The target, an archaeal hydrogenase formation chaperone of the HypC/HybG/HupF family: MCLAYPGKVVELKNKGAVALVDYGNQQREASNVLMHAKPGQWVLVQQKVIVQTLSKKEALESLDAWSEAAKEETKES

The starting binder, a nanobody: QVQLVESGGGLVQAGGSLRLSCVVSGSTFNPNEMGWYRQAPGKQRELVAAINSYGYTKYVDSVKGRFTISKDNAKKTVYLQMNSLKPEDTADYFCNLRDPLDGGYSVWGQGTQVTVSS

This is the structural model for those sequences.
């Protein structure tokens, strides 16, 4: 996993210790004990832990970086 | 196992249109990003267009306003509508699928040739 893919918090569980994070195509749970993100916030998740919150602008910029990572991987084909 | 099959390439006159299709087969279709790349003889492969799981799109400058990427999740298919084709669009076009949530998994198709004559 070269880059974390931004998700958006849609729900909190377990008194806020767990967040349900939406990635547009799927939802996954992540621990919220480090960052205490709130519903509606964009986040980065590593090893099932929310490790950073992002502004919408930062999230969109991070999503653009995935296209550039794909270019780098094509060097091996 | 996931496989990508491109189709829709061919010979077309400048100013014409083609629609490329990339059908995803296998047990998994939940990519965070799919894209079209092209490689002309003697050149490096370049990104043409990408679409992510949120529906946001990205295009190389040379195709903006002429090409449109879209997807149909029910059919497990990504499309590239190519309008106002130019001879410089001549290349082998490849579909790519990436899913960083599942270990950074990436798959390429075998390509479909597009040739634009003047």
């Amino acid at each position: 996993m070269c880059l974390a893919y931004p998700g958006k918090v849609v729900e909190l569980k377990n008194k806020g210790a767990v967040a349900l994070v939406d990635y547009g195509n799927q939802q996954r749970e992540a621990s919220n004990v480090l960052m205490h993100a709130k519903p509606g916030q964009w986040v980065l998740v590593q090893q099932k832990v929310i490790v950073q919150t992002l502004s919408k602008k930062e999230a969109l910029e991070s999503l653009d970086a995935w296209s550039e990572a794909a270019k780098e991987e094509t060097k091996e084909s | 196992q996931v496989q990508l099959v491109e189709s829709g390439g061919g010979l077309v006159q400048a100013g014409g249109s083609l629609r490329l299709s990339c059908v995803v087969s296998g047990s998994t279709f939940n990519p965070n990003e799919m894209g079209w790349y092209r490689q002309a003889p003697g050149k490096q492969r370049e990104l043409v267009a990408a679409i992510n799981s949120y529906g946001y799109t990205k295009y190389v400058d040379s195709v903006k306003g002429r090409f449109t990427i879209s997807k149909d999740n029910a059919k497990k298919t990504v499309y590239l509508q190519m309008n106002s084709l130019k001879p410089e669009d001549t290349a082998d076009y490849f579909c790519n699928l990436r899913d960083p949530l599942d270990g950074g998994y990436s798959v390429w198709g075998q390509g479909t040739q597009v040739t634009v004559s003047s």

The site combines target loop residues, notably Tyr5 and Tyr23 to Asn25, with nearby Arg28 and a largely helical stretch from Leu60 to Thr74. The nanobody meets it with all three binding loops (CDR1, CDR2 and CDR3) and part of its framework. Residues are numbered sequentially along each chain, not by an antibody scheme.

All structures here are computed, so every effect on binding is a prediction rather than a measurement. Each design makes one change to the incumbent, the best sequence so far.

## Design 1: N30Y

What happens when N30Y puts an aromatic ring in CDR1?

Prediction: Predicted affinity decreases. Binder Asn30 rests against target Asn25 and hydrogen-bonds to it through the backbone, whereas tyrosine only grazes target Asn25 and Gln26. Binder Asn32 also loses its hold on target Tyr5. The starting sequence remains the incumbent.

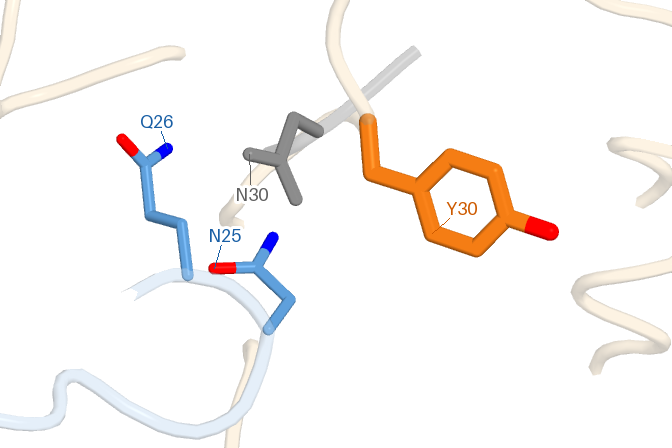
N30Y beside target Asn25 and Gln26, with the old side chain in gray, the new in orange and target residues in blue. The close-ups each come from a single predicted structure, whose polar contacts are dashed; the text follows the consensus of the predictions, so the two can differ.

## Design 2: N52M

How does N52M, a longer, nonpolar side chain in CDR2, fare?

Prediction: Predicted affinity decreases sharply. Binder Asn52 only brushes target Tyr5 and Leu63, yet with methionine the nanobody cannot be placed reliably. There may be little room for a longer side chain.

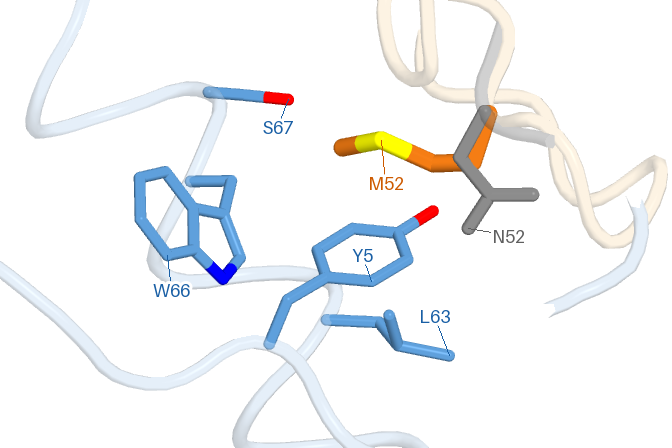
N52M laid onto the incumbent's pose, near target Tyr5, Leu63, Trp66 and Ser67.

## Design 3: P100V

What follows when P100V replaces a CDR3 proline with valine?

Prediction: Predicted affinity increases, and this design becomes the incumbent. Both residues lie against target Tyr5 and Trp66, so the contacts alone do not explain the gain. Valine may fit these rings better, or free the backbone from proline's constraint.

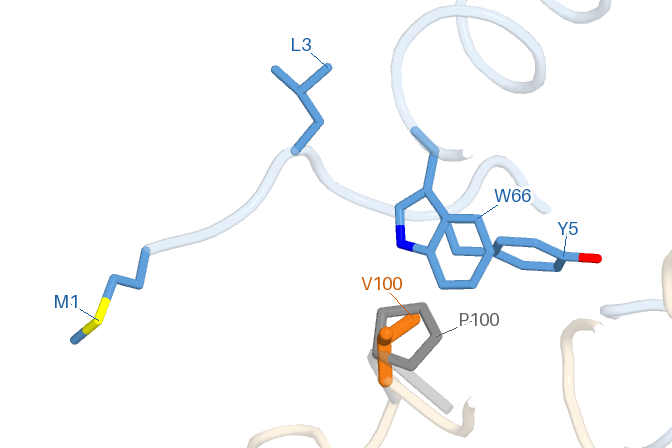
P100V with target Met1, Leu3, Tyr5 and Trp66.

## Design 4: L101K

L101K brings a positive charge into CDR3. What is the effect?

Prediction: The change decreases predicted affinity. Binder Leu101 nestles against target Tyr23, Gln26 and Arg28, with a backbone hydrogen bond to the arginine. Lysine keeps only a faint contact with that arginine, plausibly because it offers a poorer hydrophobic fit and brings like charges together.

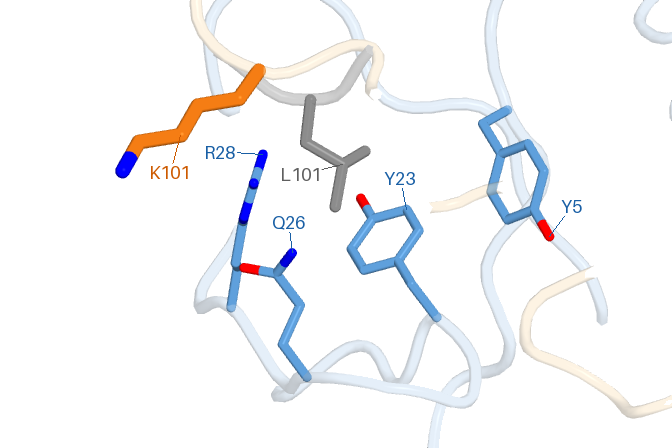
L101K among target Tyr5, Tyr23, Gln26 and Arg28.

## Design 5: D99T

What does removing a CDR3 charge with D99T do?

Prediction: Predicted affinity stays about the same, and the incumbent stands. Binder Asp99 has no lasting contact with the target, and threonine merely skims target Trp66. Contacts gained and lost elsewhere bring no clear net benefit.

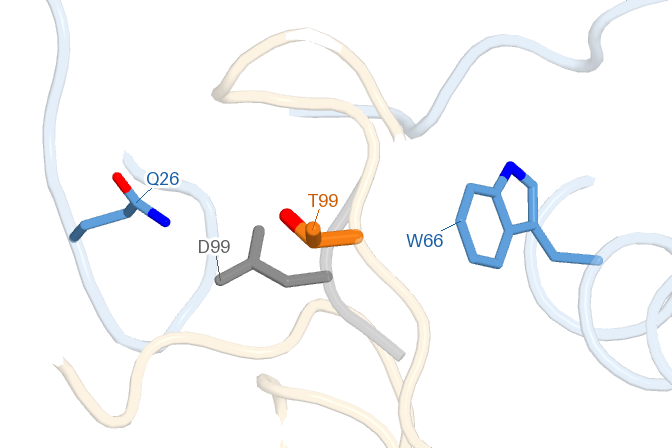
D99T near target Gln26 and Trp66.

## Design 6: D102L

What if D102L exchanges another CDR3 aspartate for leucine?

Prediction: Here predicted affinity decreases. Binder Asp102 forms a salt bridge with target Arg28, which uncharged leucine cannot replace. Unlike binder Asp99, this aspartate has a partner on the target, which probably explains the cost of removing it.

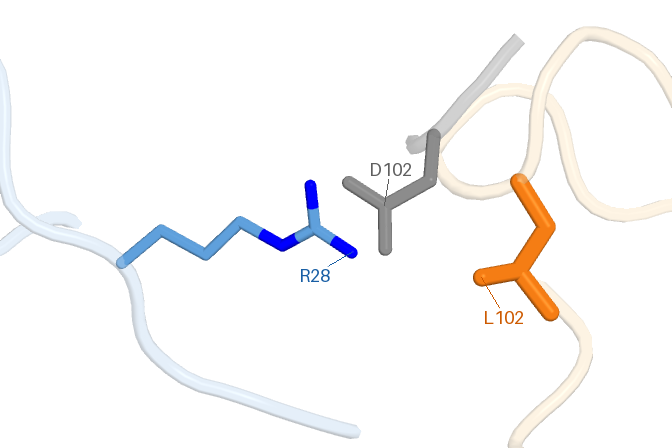
D102L beside target Arg28.

## Design 7: N52Y

How does CDR2 respond to the aromatic change N52Y?

Prediction: A large decrease in predicted affinity follows. The asparagine's light contact with target Tyr5 and Leu63 gives way to a complex with no dependable arrangement. As with methionine, added bulk is a likely cause.

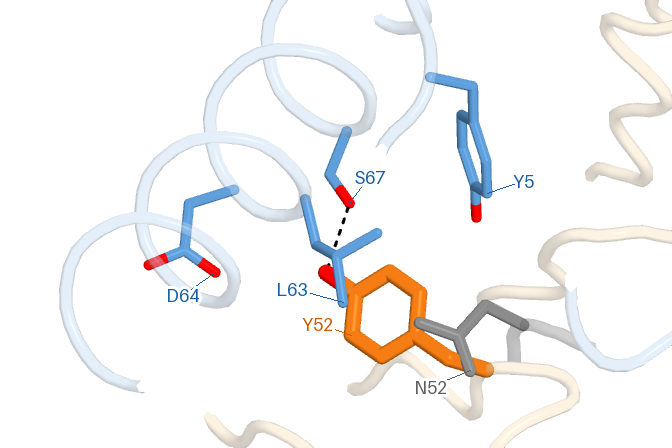
N52Y with target Tyr5, Leu63, Asp64 and Ser67.

## Design 8: S53F

Next door in CDR2, what comes of S53F?

Prediction: Predicted affinity decreases steeply. Binder Ser53 hydrogen-bonds to target Tyr5 and the backbone of target Tyr23, while lying against target Asn25. Phenylalanine is much larger and lacks the hydroxyl, and no trustworthy binding mode emerges.

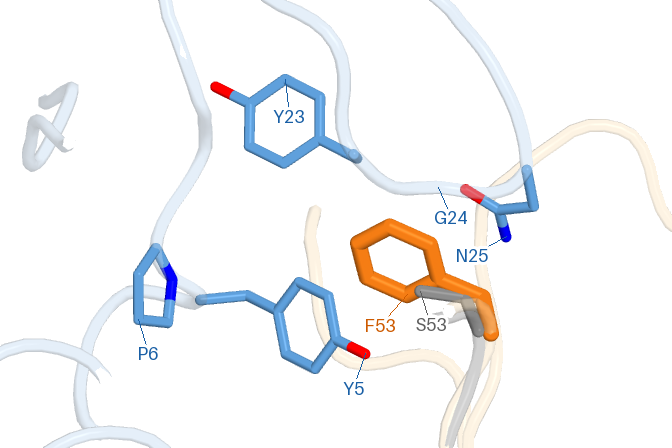
S53F laid onto the incumbent's pose, with target Tyr5, Pro6 and Tyr23 to Asn25.

## Design 9: S53Y

What about S53Y, which offers both a ring and a hydroxyl?

Prediction: Again predicted affinity decreases greatly, and the nanobody's placement is uncertain. Tyrosine holds its hydroxyl far from the backbone, probably too far to reproduce serine's bonds to target Tyr5 and Tyr23.

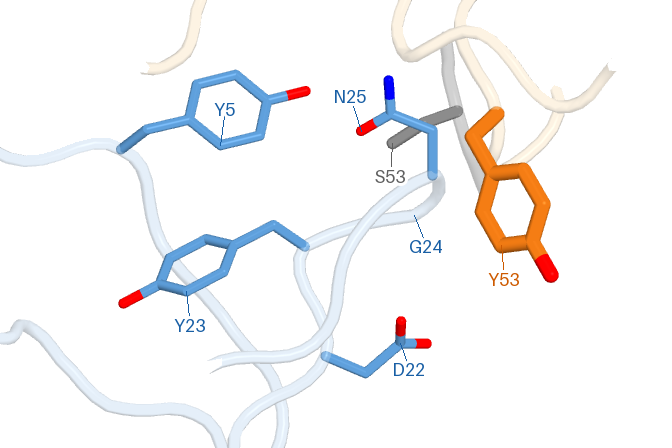
S53Y near target Tyr5 and Asp22 to Asn25.

## Design 10: S53N

How does S53N, a compact polar change at that position, compare?

Prediction: This too decreases predicted affinity sharply, leaving no well-defined complex. Asparagine can form hydrogen bonds, but even its modest extra size may be too much for the space serine occupies beside target Tyr5 and Tyr23.

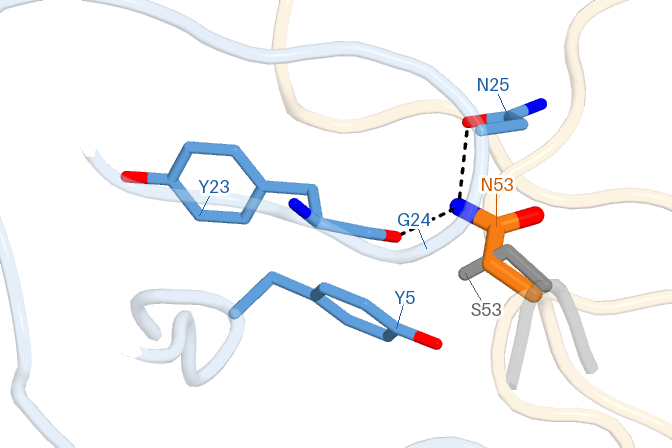
S53N beside target Tyr5, Tyr23, Gly24 and Asn25.

## Design 11: Y54I

Y54I trades a CDR2 ring for a branched side chain. With what result?

Prediction: Predicted affinity decreases by a wide margin. Binder Tyr54 sits among target Tyr5, Tyr23, Gly24, Trp42 and Leu63, and hydrogen-bonds to the target backbone at Pro6 and Asp22. Isoleucine yields no reliable complex, suggesting that hydrophobicity alone cannot replace the ring and its hydroxyl.

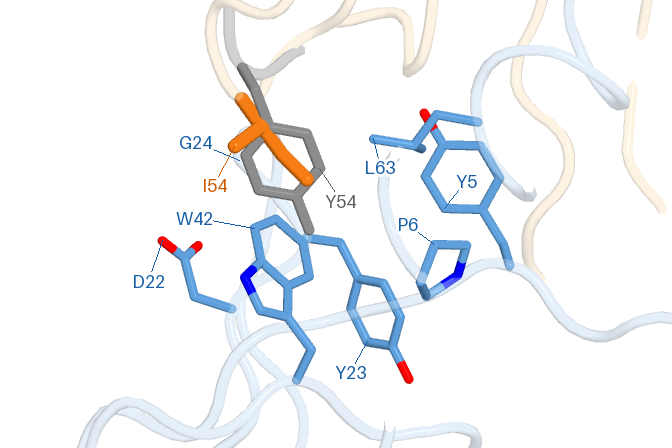
Y54I among target Tyr5, Pro6, Asp22, Tyr23, Trp42 and Leu63.

## Design 12: Y54R

What happens with the long, charged side chain of Y54R?

Prediction: The result is a large decrease in predicted affinity, with no settled binding mode. Arginine can donate hydrogen bonds, but its charge and flexibility probably suit the pocket by target Trp42 and Leu63 much less than tyrosine's ring does.

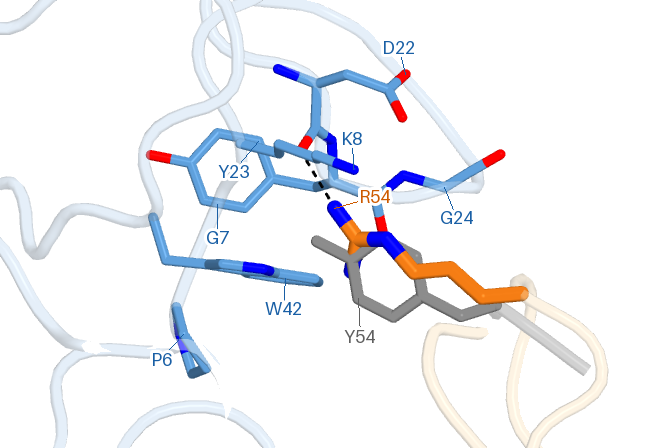
Y54R with target Pro6 to Lys8, Asp22 to Gly24 and Trp42.

## Design 13: E33V

In CDR1, what does E33V do by replacing an acid with a small hydrophobic residue?

Prediction: It increases predicted affinity and joins P100V in the incumbent. Binder Glu33 lies against target Trp66 and hydrogen-bonds to target Ser67, while valine simply rests on that serine. The nanobody shifts, and binder Phe29, Asn30 and Pro31 gain contacts with target Gln26, Arg28 and Tyr23 respectively, although binder Asn32 lets go of target Tyr5. The benefit may come from this reseating or from no longer burying a charge.

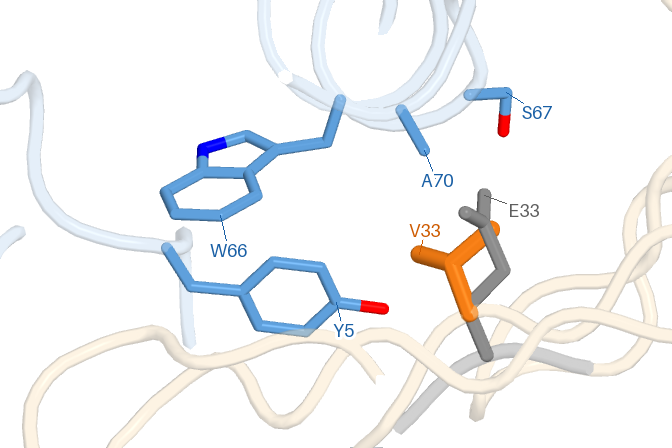
E33V near target Tyr5, Trp66, Ser67 and Ala70.

## Design 14: Y54V

On this new incumbent, how does the CDR2 change Y54V fare?

Prediction: Predicted affinity decreases. Of tyrosine's partners, valine keeps only target Leu63, the hydrogen bonds to target Pro6 and Asp22 disappear, and the nanobody moves. Valine seems too short to fill the pocket.

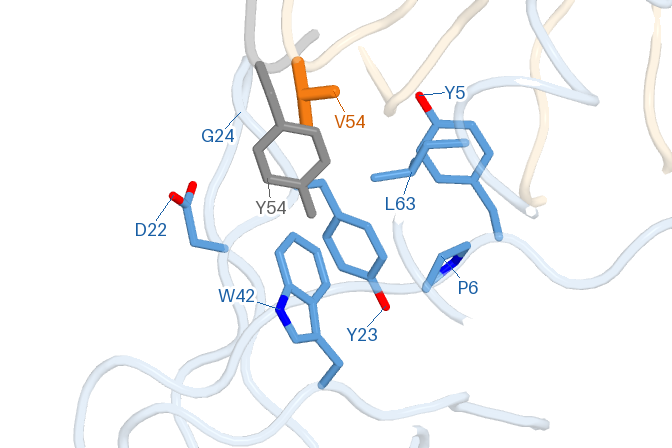
Y54V among target Tyr5, Pro6, Asp22, Tyr23, Trp42 and Leu63.

## Design 15: S53F

What does S53F do in CDR2 now that E33V is present?

Prediction: Once more, predicted affinity decreases steeply. Binder Ser53 still bonds to target Tyr5 and Tyr23 in the incumbent, and also shares a backbone hydrogen bond with target Asn25. Phenylalanine leaves the complex unresolved, so the shift has apparently opened no room here.

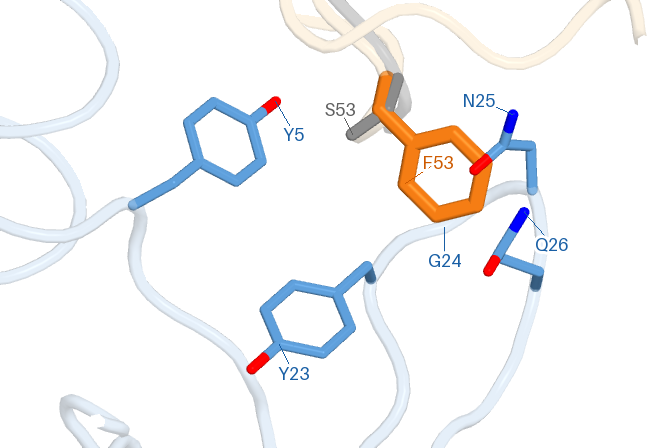
S53F laid onto the incumbent's pose, beside target Tyr5 and Tyr23 to Gln26.

## Design 16: V107L

What is the effect of V107L, a slightly longer side chain at the end of CDR3?

Prediction: Predicted affinity is essentially unchanged. Neither valine nor leucine makes a persistent contact with the target, and the change is not kept.

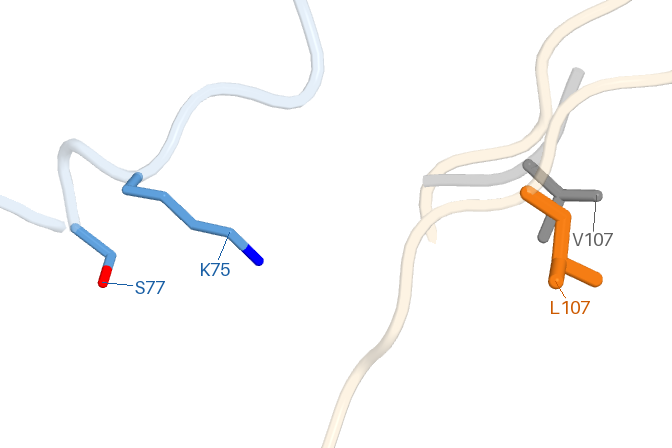
V107L with target Lys75 and Ser77.

## Design 17: N52F

How does the incumbent take N52F in CDR2?

Prediction: Predicted affinity decreases greatly. Asparagine lightly touches target Tyr5, Leu63 and Ser67, whereas phenylalanine presses on that leucine and the nanobody shifts. The CDR1 contacts gained with E33V are traded for others, suggesting that the ring fits only by displacing the binder.

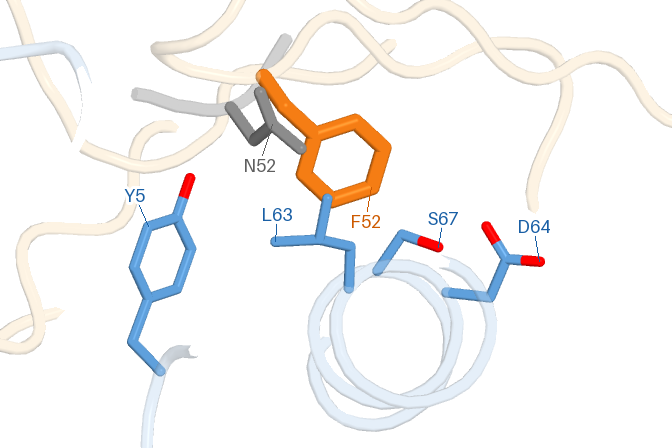
N52F near target Tyr5, Leu63, Asp64 and Ser67.

## Design 18: N52Y

And what of N52Y, this time alongside E33V?

Prediction: The decrease in predicted affinity is again large. Tyrosine fits against target Leu63 and Ser67 and hydrogen-bonds to both, which asparagine does not. However, the nanobody moves and CDR1 loses the same contacts with target Tyr23, Gln26 and Arg28. Richer local contacts apparently do not make up for a poorer overall fit.

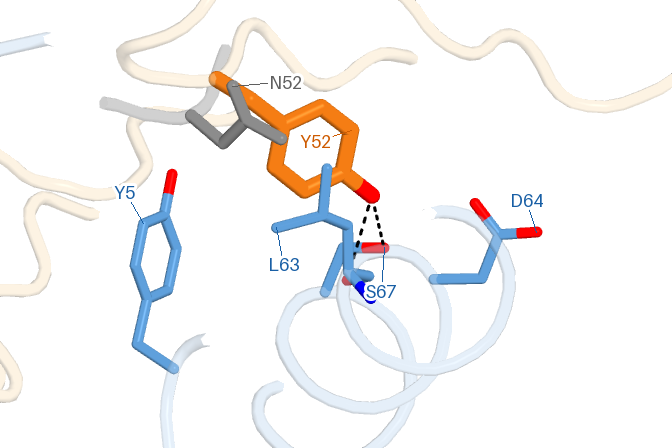
N52Y beside target Tyr5, Leu63, Asp64 and Ser67.

## Design 19: V100Y

What happens when V100Y places a ring in CDR3?

Prediction: Predicted affinity increases, making this the incumbent. Tyrosine keeps valine's contacts with target Tyr5 and Trp66 and adds a hydrogen bond to the tryptophan's backbone. CDR1 gives up the contacts gained with E33V, while binder Pro31 and Asn32 regain bonds to target Asn25 and Tyr5. The broader ring and new bond plausibly account for the gain, and those lost CDR1 contacts appear not to be essential.

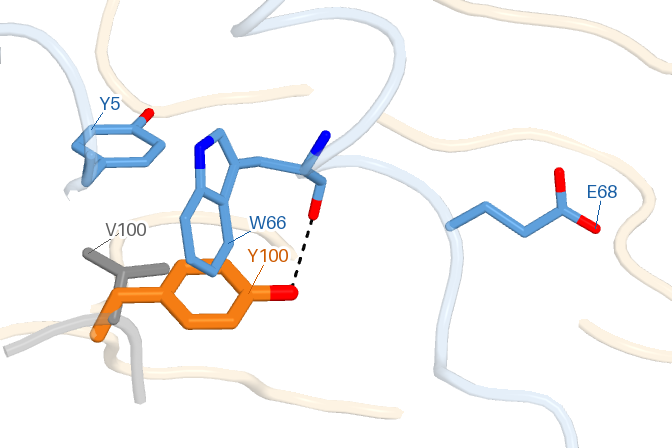
V100Y with target Tyr5, Trp66 and Glu68.

## The resulting nanobody

The best design overall: QVQLVESGGGLVQAGGSLRLSCVVSGSTFNPNVMGWYRQAPGKQRELVAAINSYGYTKYVDSVKGRFTISKDNAKKTVYLQMNSLKPEDTADYFCNLRDYLDGGYSVWGQGTQVTVSS

It carries E33V and P100Y, the latter reached by way of valine. Its predicted affinity is far higher than that of the starting binder, and its interface is modelled with confidence.

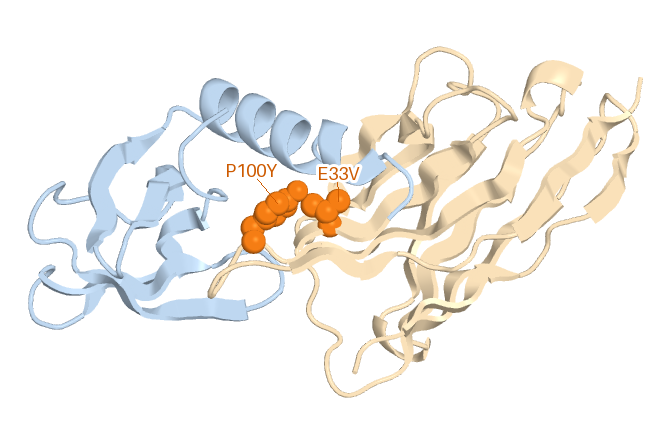
The whole final complex, with the target in pale blue, the binder in pale orange and the changed binder side chains, Val33 and Tyr100, as orange spheres.

## What this target wants

The predictions favor a closely fitted CDR2. Binder Tyr54 fills the pocket lined by target Tyr5, Tyr23, Trp42 and Leu63 and bonds to the backbone there, while binder Ser53 supplies a small hydroxyl group beside it. Binder position 52 does best as a compact asparagine, even though it makes little contact.

In CDR3, they favor tyrosine at position 100 against target Tyr5 and Trp66, hydrophobic leucine at 101, and an acid at 102 to pair with target Arg28. In CDR1, small, uncharged valine is preferred to glutamate at position 33, facing target Ser67.

The changes they disfavor in the binder are added bulk at 52 or 53, replacement of Tyr54, tyrosine at 30, lysine at 101 and loss of the charge at 102. The changes tried at binder positions 99 and 107, which have little or no contact with the target, make little predicted difference.